# Fitting a helical minibinder to a GNAT acetyltransferase

Let us begin with a tryptophan, set on a strand near a helix rich in charged and polar side chains. It belonged to our target, a GNAT family N-acetyltransferase from Actinomycetes.

The target: MTVSLAPMPASALAAWVRVQRAAYISDRMRAGDDEAAATRTADASYETYFPDGSPAAGHDVLSVLDGGRPVGSLWLGPHPSDLDGVWWVWDVQIDAAERGRGLGRAAMLLAESHVRSRGGSALALNVFGFNTPARALYASLGYEPTALQLRKPL

The starting minibinder, 88 residues long: SKEERKKLKKRVKKNYKKFKKSKKFTKKDKKKFKRSYRIAVRALELLEDIEELPDKGFNPEERIIAIKAITRLLKKQERLLEKAKKNQ

Backbone model:
């Protein structure tokens, strides 16, 4: 297993954006948004960070490769509030057929190296509460909550 | 922040009013404008939700993203309006 990162080919970006936008809407609905709310958030996000279909300045959309073969994607960029030196994992995804092989952990370690080599001092992210495997992975890598959003139905 | 949203909303409405009065848009640019307007309205609605329902669990980054989106879309709308003027 030889995991590496490479820039996602421009020819793949449009399809990738469509797939990730749909997945993000689905995740937000799973976290409690209705479809209209999830769509409003997705539209704002993807318009901001993929103006005219290309990544905004400072945003890197990378293929995760196993022996040169694409097995997932990684989207890194500045913290949403532009906190100095803080990078953000905007998306990390391992193809369903490739899961269970430690590729997610490898991708995150590569993301940390990517950020460090570019002068970043921290890597941060948001993870939906329902995503138990991702939360466990991040905890095992030393990520700690900076805030928690909680809800109790009445 | 409410003042910032209100200023953005006024600009979105003003640009749409100019769009409706113009007959100089190409078919392609009309589609681009309509899409830009639709997304800007949705982002304004997100800002209003955040302002009116702060206990709904909105991520603090969502407000920043919405403002960035609206600002970018206003610039696109204004460029399209200027391009339409030059179409004679």

Every structure here was modelled, and every verdict on binding was a prediction from that model, never a measurement.

The binder met the target through its helices 2 and 3. Each mutant was made from the best design so far, which I will call the template.

## 1. N59T

The binder's N59, in a loop, only grazed target Q149. Against the template, N59T was predicted to leave a poorer binder. The mutant could not be placed reliably, so its contacts offered no explanation.

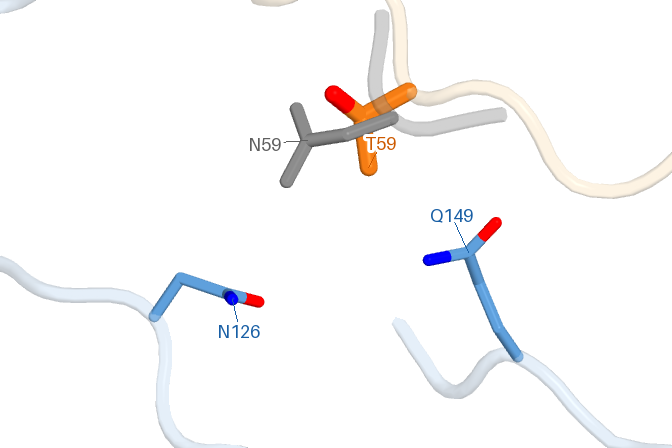
N59T near target N126 and Q149, with the old side chain gray, the new one orange and target residues blue. Dashes in these pictures mark polar contacts in a single prediction; the text goes by what most predictions agree on, which may be fewer bonds.

## 2. E61M

On binder helix 3, E61 rested against target P80. Introducing E61M impaired predicted binding. No trustworthy pose emerged, which left the cause open, and the starting design remained the template.

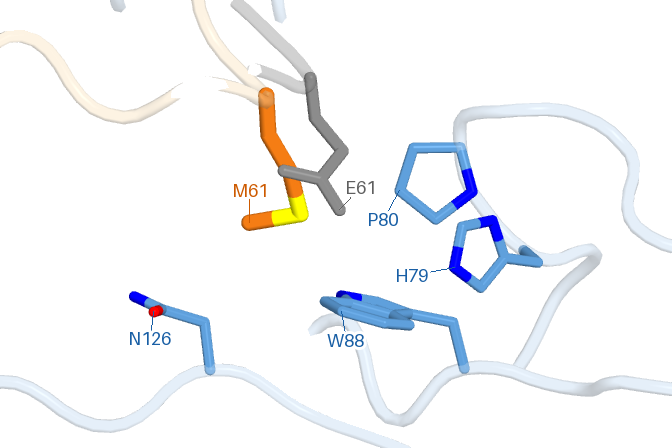
E61M with target H79, P80, W88 and N126.

## 3. F58S

Back in the binder's loop, F58 brushed target Q149. Bearing F58S, the binder was expected to bind about as strongly as before. Serine kept that faint contact, suggesting the ring contributed little. The mutation was not kept.

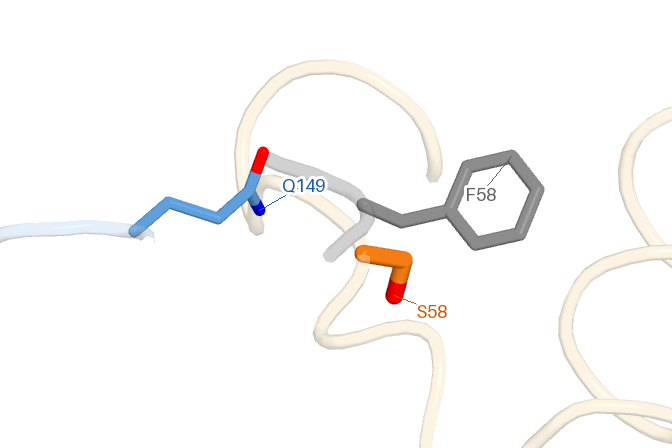
F58S beside target Q149.

## 4. A43V

A43, on binder helix 2, scarcely reached target A44. A43V was predicted to make a better binder, and this mutant became the template.

Valine packed against target D43 and A44, its extra methyl groups plausibly filling a gap between helices. Among other shifts, binder E45 gained a salt bridge to target R40, while binder R35 lost one to target E47.

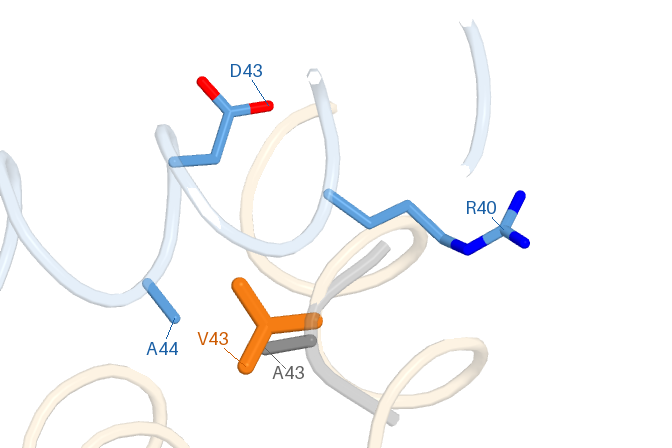
A43V with target R40, D43 and A44.

## 5. E45M + D49W + K68R

Binder E45 and D49, on helix 2, both formed salt bridges with target R40, while K68 on helix 3 engaged target T48, P80 and D82. Together, the mutations impaired modelled binding and were dropped.

R68 kept the lysine's partners and added a hydrogen bond to target Y49. But M45 hardly met target R40, and W49 leaned on target A37. Losing both bridges probably outweighed any gain, though no mutation was tested alone.

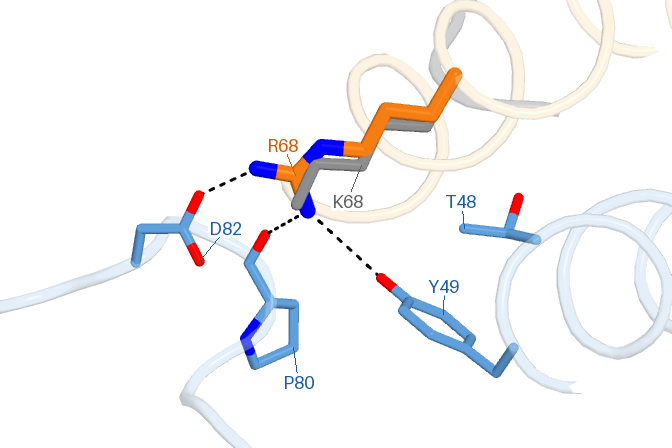
K68R with target T48, Y49, P80 and D82.

## 6. L73N

L73, on binder helix 3, lay against target E47. With L73N, the binder was predicted to bind far less strongly. Asparagine merely skimmed target T48, and binder I65 lost contacts with target T48 and Y49. A shorter, polar side chain presumably could not replace leucine's packing along the glutamate.

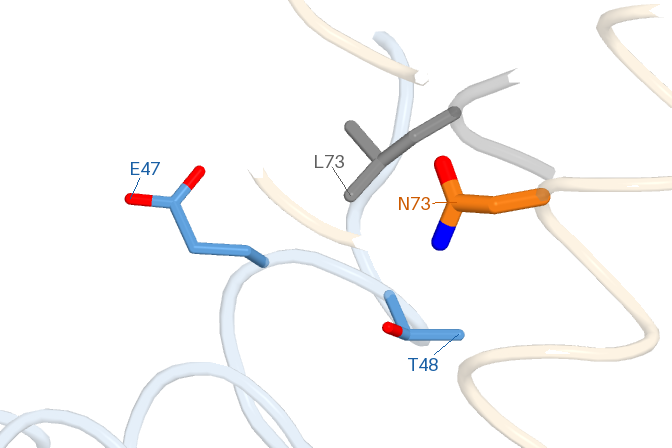
L73N with target E47 and T48.

## 7. R42K + E45P + R72P

Binder R42, E45 and R72 formed salt bridges with target D43, R40 and E47 respectively, and R72 also touched target P51. The combination was predicted to leave a much poorer binder, with no dependable pose. Proline lacks the amide hydrogen a helix relies on, so placing one in each contacting helix was the likely culprit, although the effects were not separated.

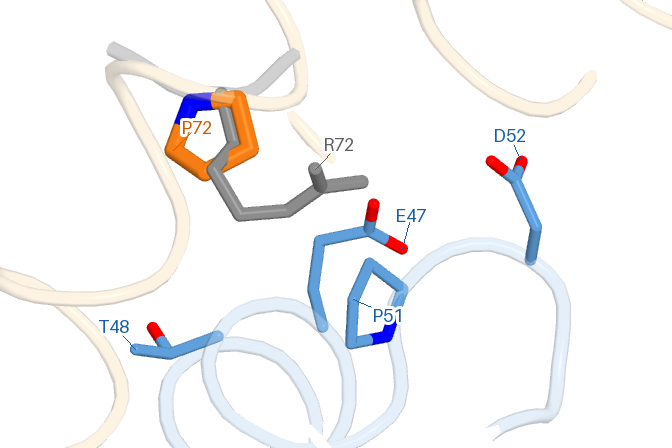
R72P, with the mutant laid onto the template's pose, near target E47, T48, P51 and D52.

## 8. K30R + R42S + F58Y

On binder helix 2, K30 had no lasting target contact and R42 paired with target D43; in the loop, F58 grazed target Q149. These mutations improved computed binding, and all three entered the template.

S42 hydrogen-bonded to target D43, Y58 made a backbone hydrogen bond with target Q149, and R30 stayed unengaged. Binder R35 also regained its bridge to target E47. Any of the new bonds may have helped, but I cannot credit one mutation.

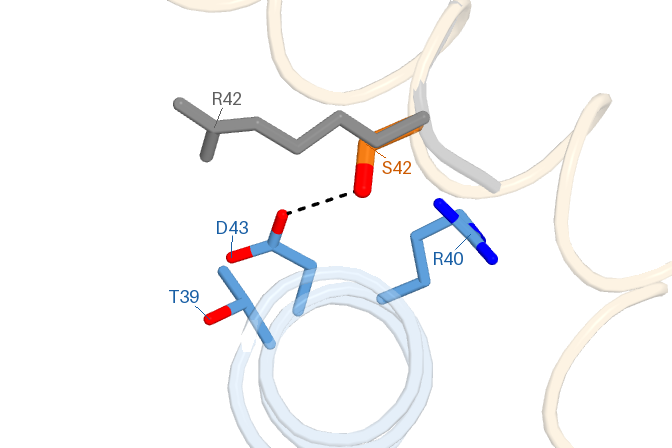
R42S with target T39, R40 and D43.

## 9. D49Q

Binder D49 still held its salt bridge to target R40. Carrying D49Q, the binder was expected to bind less strongly. Glutamine offered the arginine a hydrogen bond instead, so the negative charge itself seemed to matter.

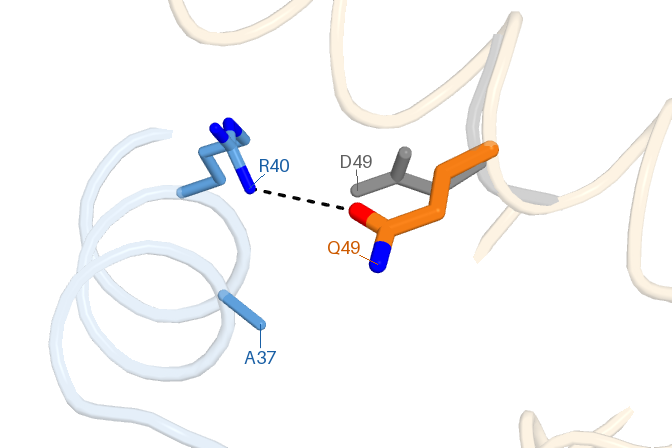
D49Q with target A37 and R40.

## 10. N59T

Here N59T came up again, on a template whose N59 lightly touched target N126 and Q149. It was predicted to give a better binder and was carried forward. Threonine made the same light contacts, which did not explain the gain. Notice that one mutation had opposite outcomes in different backgrounds.

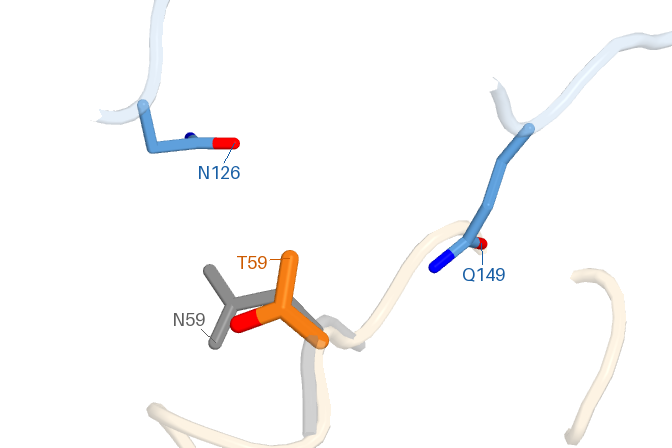
N59T beside target N126 and Q149.

## 11. R63Y

R63, on binder helix 3, had no consistent partner on the target. R63Y had essentially no effect on predicted binding, and the template stood. Tyrosine found no partner either, as one might expect outside the interface.

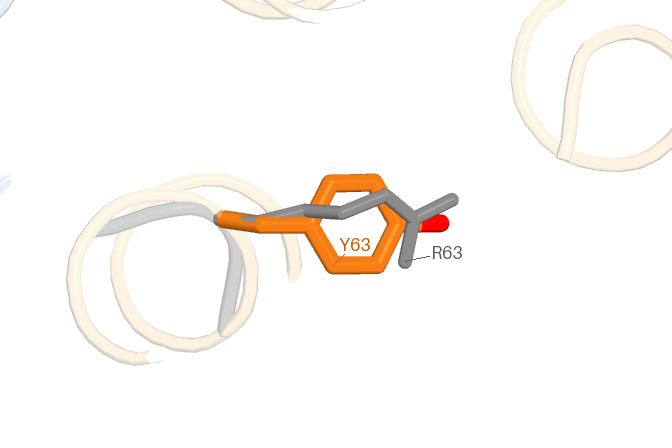
R63Y, with no target residue close enough to draw.

## 12. I39V

I39, on binder helix 2, sat against target E47. With I39V, the modelled binding strength was about unchanged, so isoleucine stayed. Valine reached both target D43 and E47, suggesting that either branched side chain could serve.

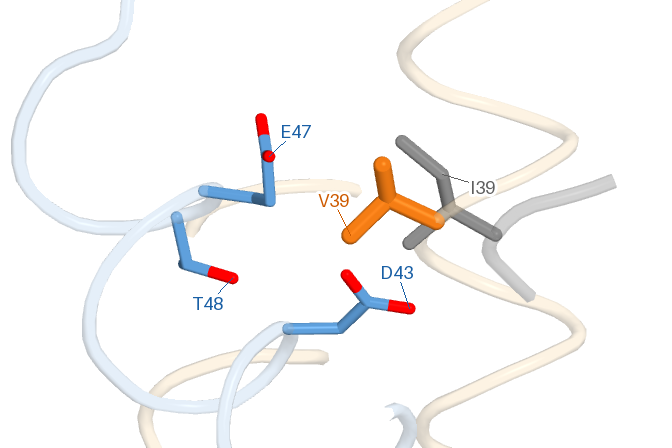
I39V with target D43, E47 and T48.

## 13. I65V

Now we come to our tryptophan. On binder helix 3, I65 nestled among target A44, S45, Y49, P80 and W90, with a backbone hydrogen bond to T48. I65V was predicted to leave the binder much as it was, and was not adopted. Valine lost only target P80, apparently a dispensable contact for this position.

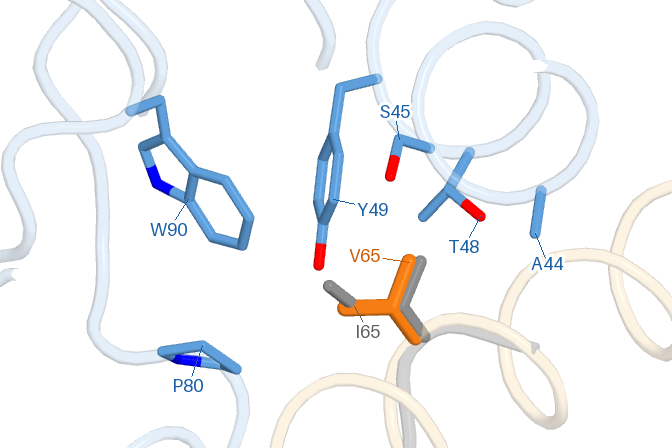
I65V among target A44, S45, T48, Y49, P80 and W90.

## 14. V43A

Binder V43 packed against target A44. Going back to alanine severely impaired predicted binding. The smaller residue held no steady contact, and binder S42 lost its hydrogen bond to target D43. Valine probably both filled space and steadied its neighbour.

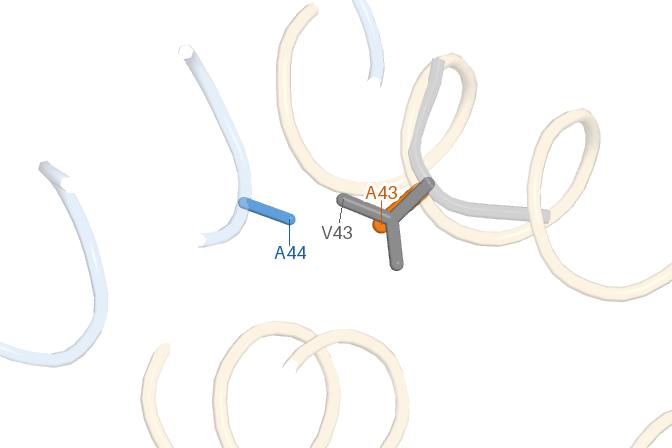
V43A beside target A44.

## 15. E62Q

E62, on binder helix 3, formed a salt bridge with target R28. Bearing E62Q, the binder was computed to bind less strongly. Glutamine only brushed target R28 and T41, and binder E61 slipped off target W88. With size nearly conserved, the lost charge was the likely cause.

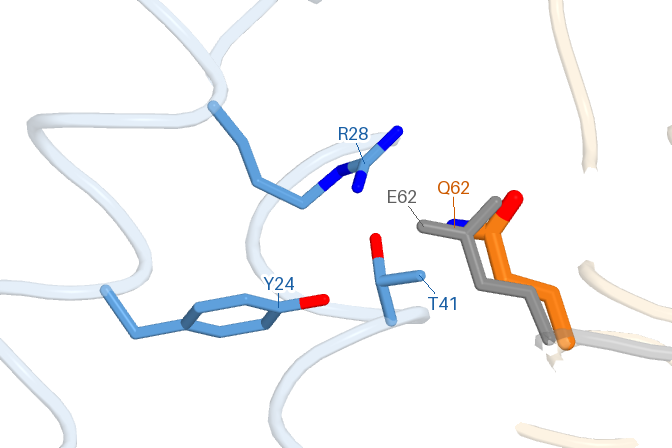
E62Q with target Y24, R28 and T41.

## 16. A66L

A66, on binder helix 3, made only glancing contact with target A44. Against the template, A66L was predicted to leave a far poorer binder.

Leucine pressed on target T41, and binder Y58 picked up target R28 and D33. However, binder S42, L46 and I65 lost interactions with target D43, T41 and A44 respectively. The added bulk may have levered the helices out of position.

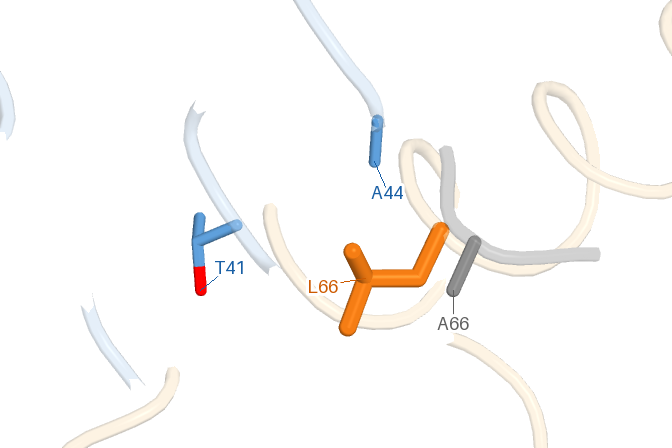
A66L with target T41 and A44.

## 17. I65L

Binder I65 spanned from target A44, S45, T48 and Y49 across to P80 and W90. Introducing I65L sharply impaired modelled binding. Leucine retained only target P80 and W90, losing the target's helix. Since valine had been tolerated, branching close to the backbone seemed to matter more than volume.

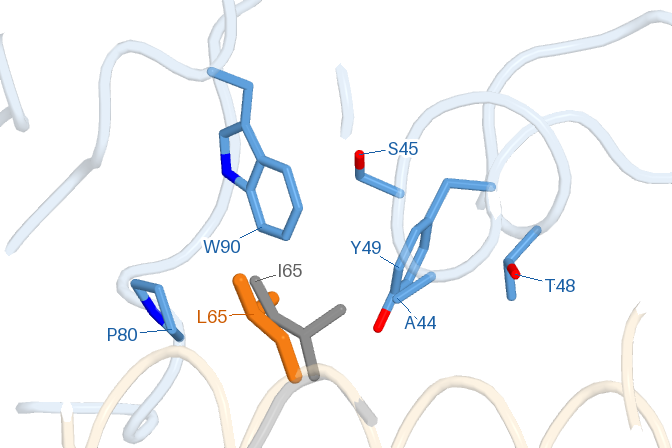
I65L among target A44, S45, T48, Y49, P80 and W90.

## What this target wanted

The best design was mutant 10, carrying K30R + R42S + A43V + F58Y + N59T. It was predicted to bind far better than the start, with a confidently modelled interface.

Its sequence: SKEERKKLKKRVKKNYKKFKKSKKFTKKDRKKFKRSYRIAVSVLELLEDIEELPDKGYTPEERIIAIKAITRLLKKQERLLEKAKKNQ

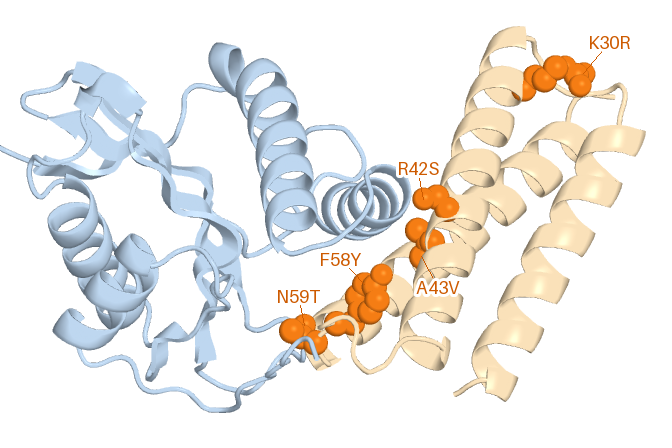
The final complex, with the target pale blue, the binder pale orange and side chains that differ from the start as orange spheres.

So what did the predictions favor? At the centre, they favored a close nonpolar fit: isoleucine or valine at binder position 65 against target W90 and Y49, valine at 43 against target A44, leucine at 73 along target E47, and a small residue at 66.

Around that centre, they favored acids facing arginines, with binder D49 on target R40 and binder E62 on target R28. Binder E45 and K68 added salt bridges, though neither was tested alone. Binder S42 and Y58 supplied hydrogen bonds but were favored only as part of a group, and T59 only in the later background. Binder positions 39 and 63 tolerated the changes tried.

The predictions argued against neutralizing those acids, putting methionine at 61, shrinking 43, making 73 short and polar, placing leucine at 65 or 66 and, most likely, introducing proline into either contacting helix.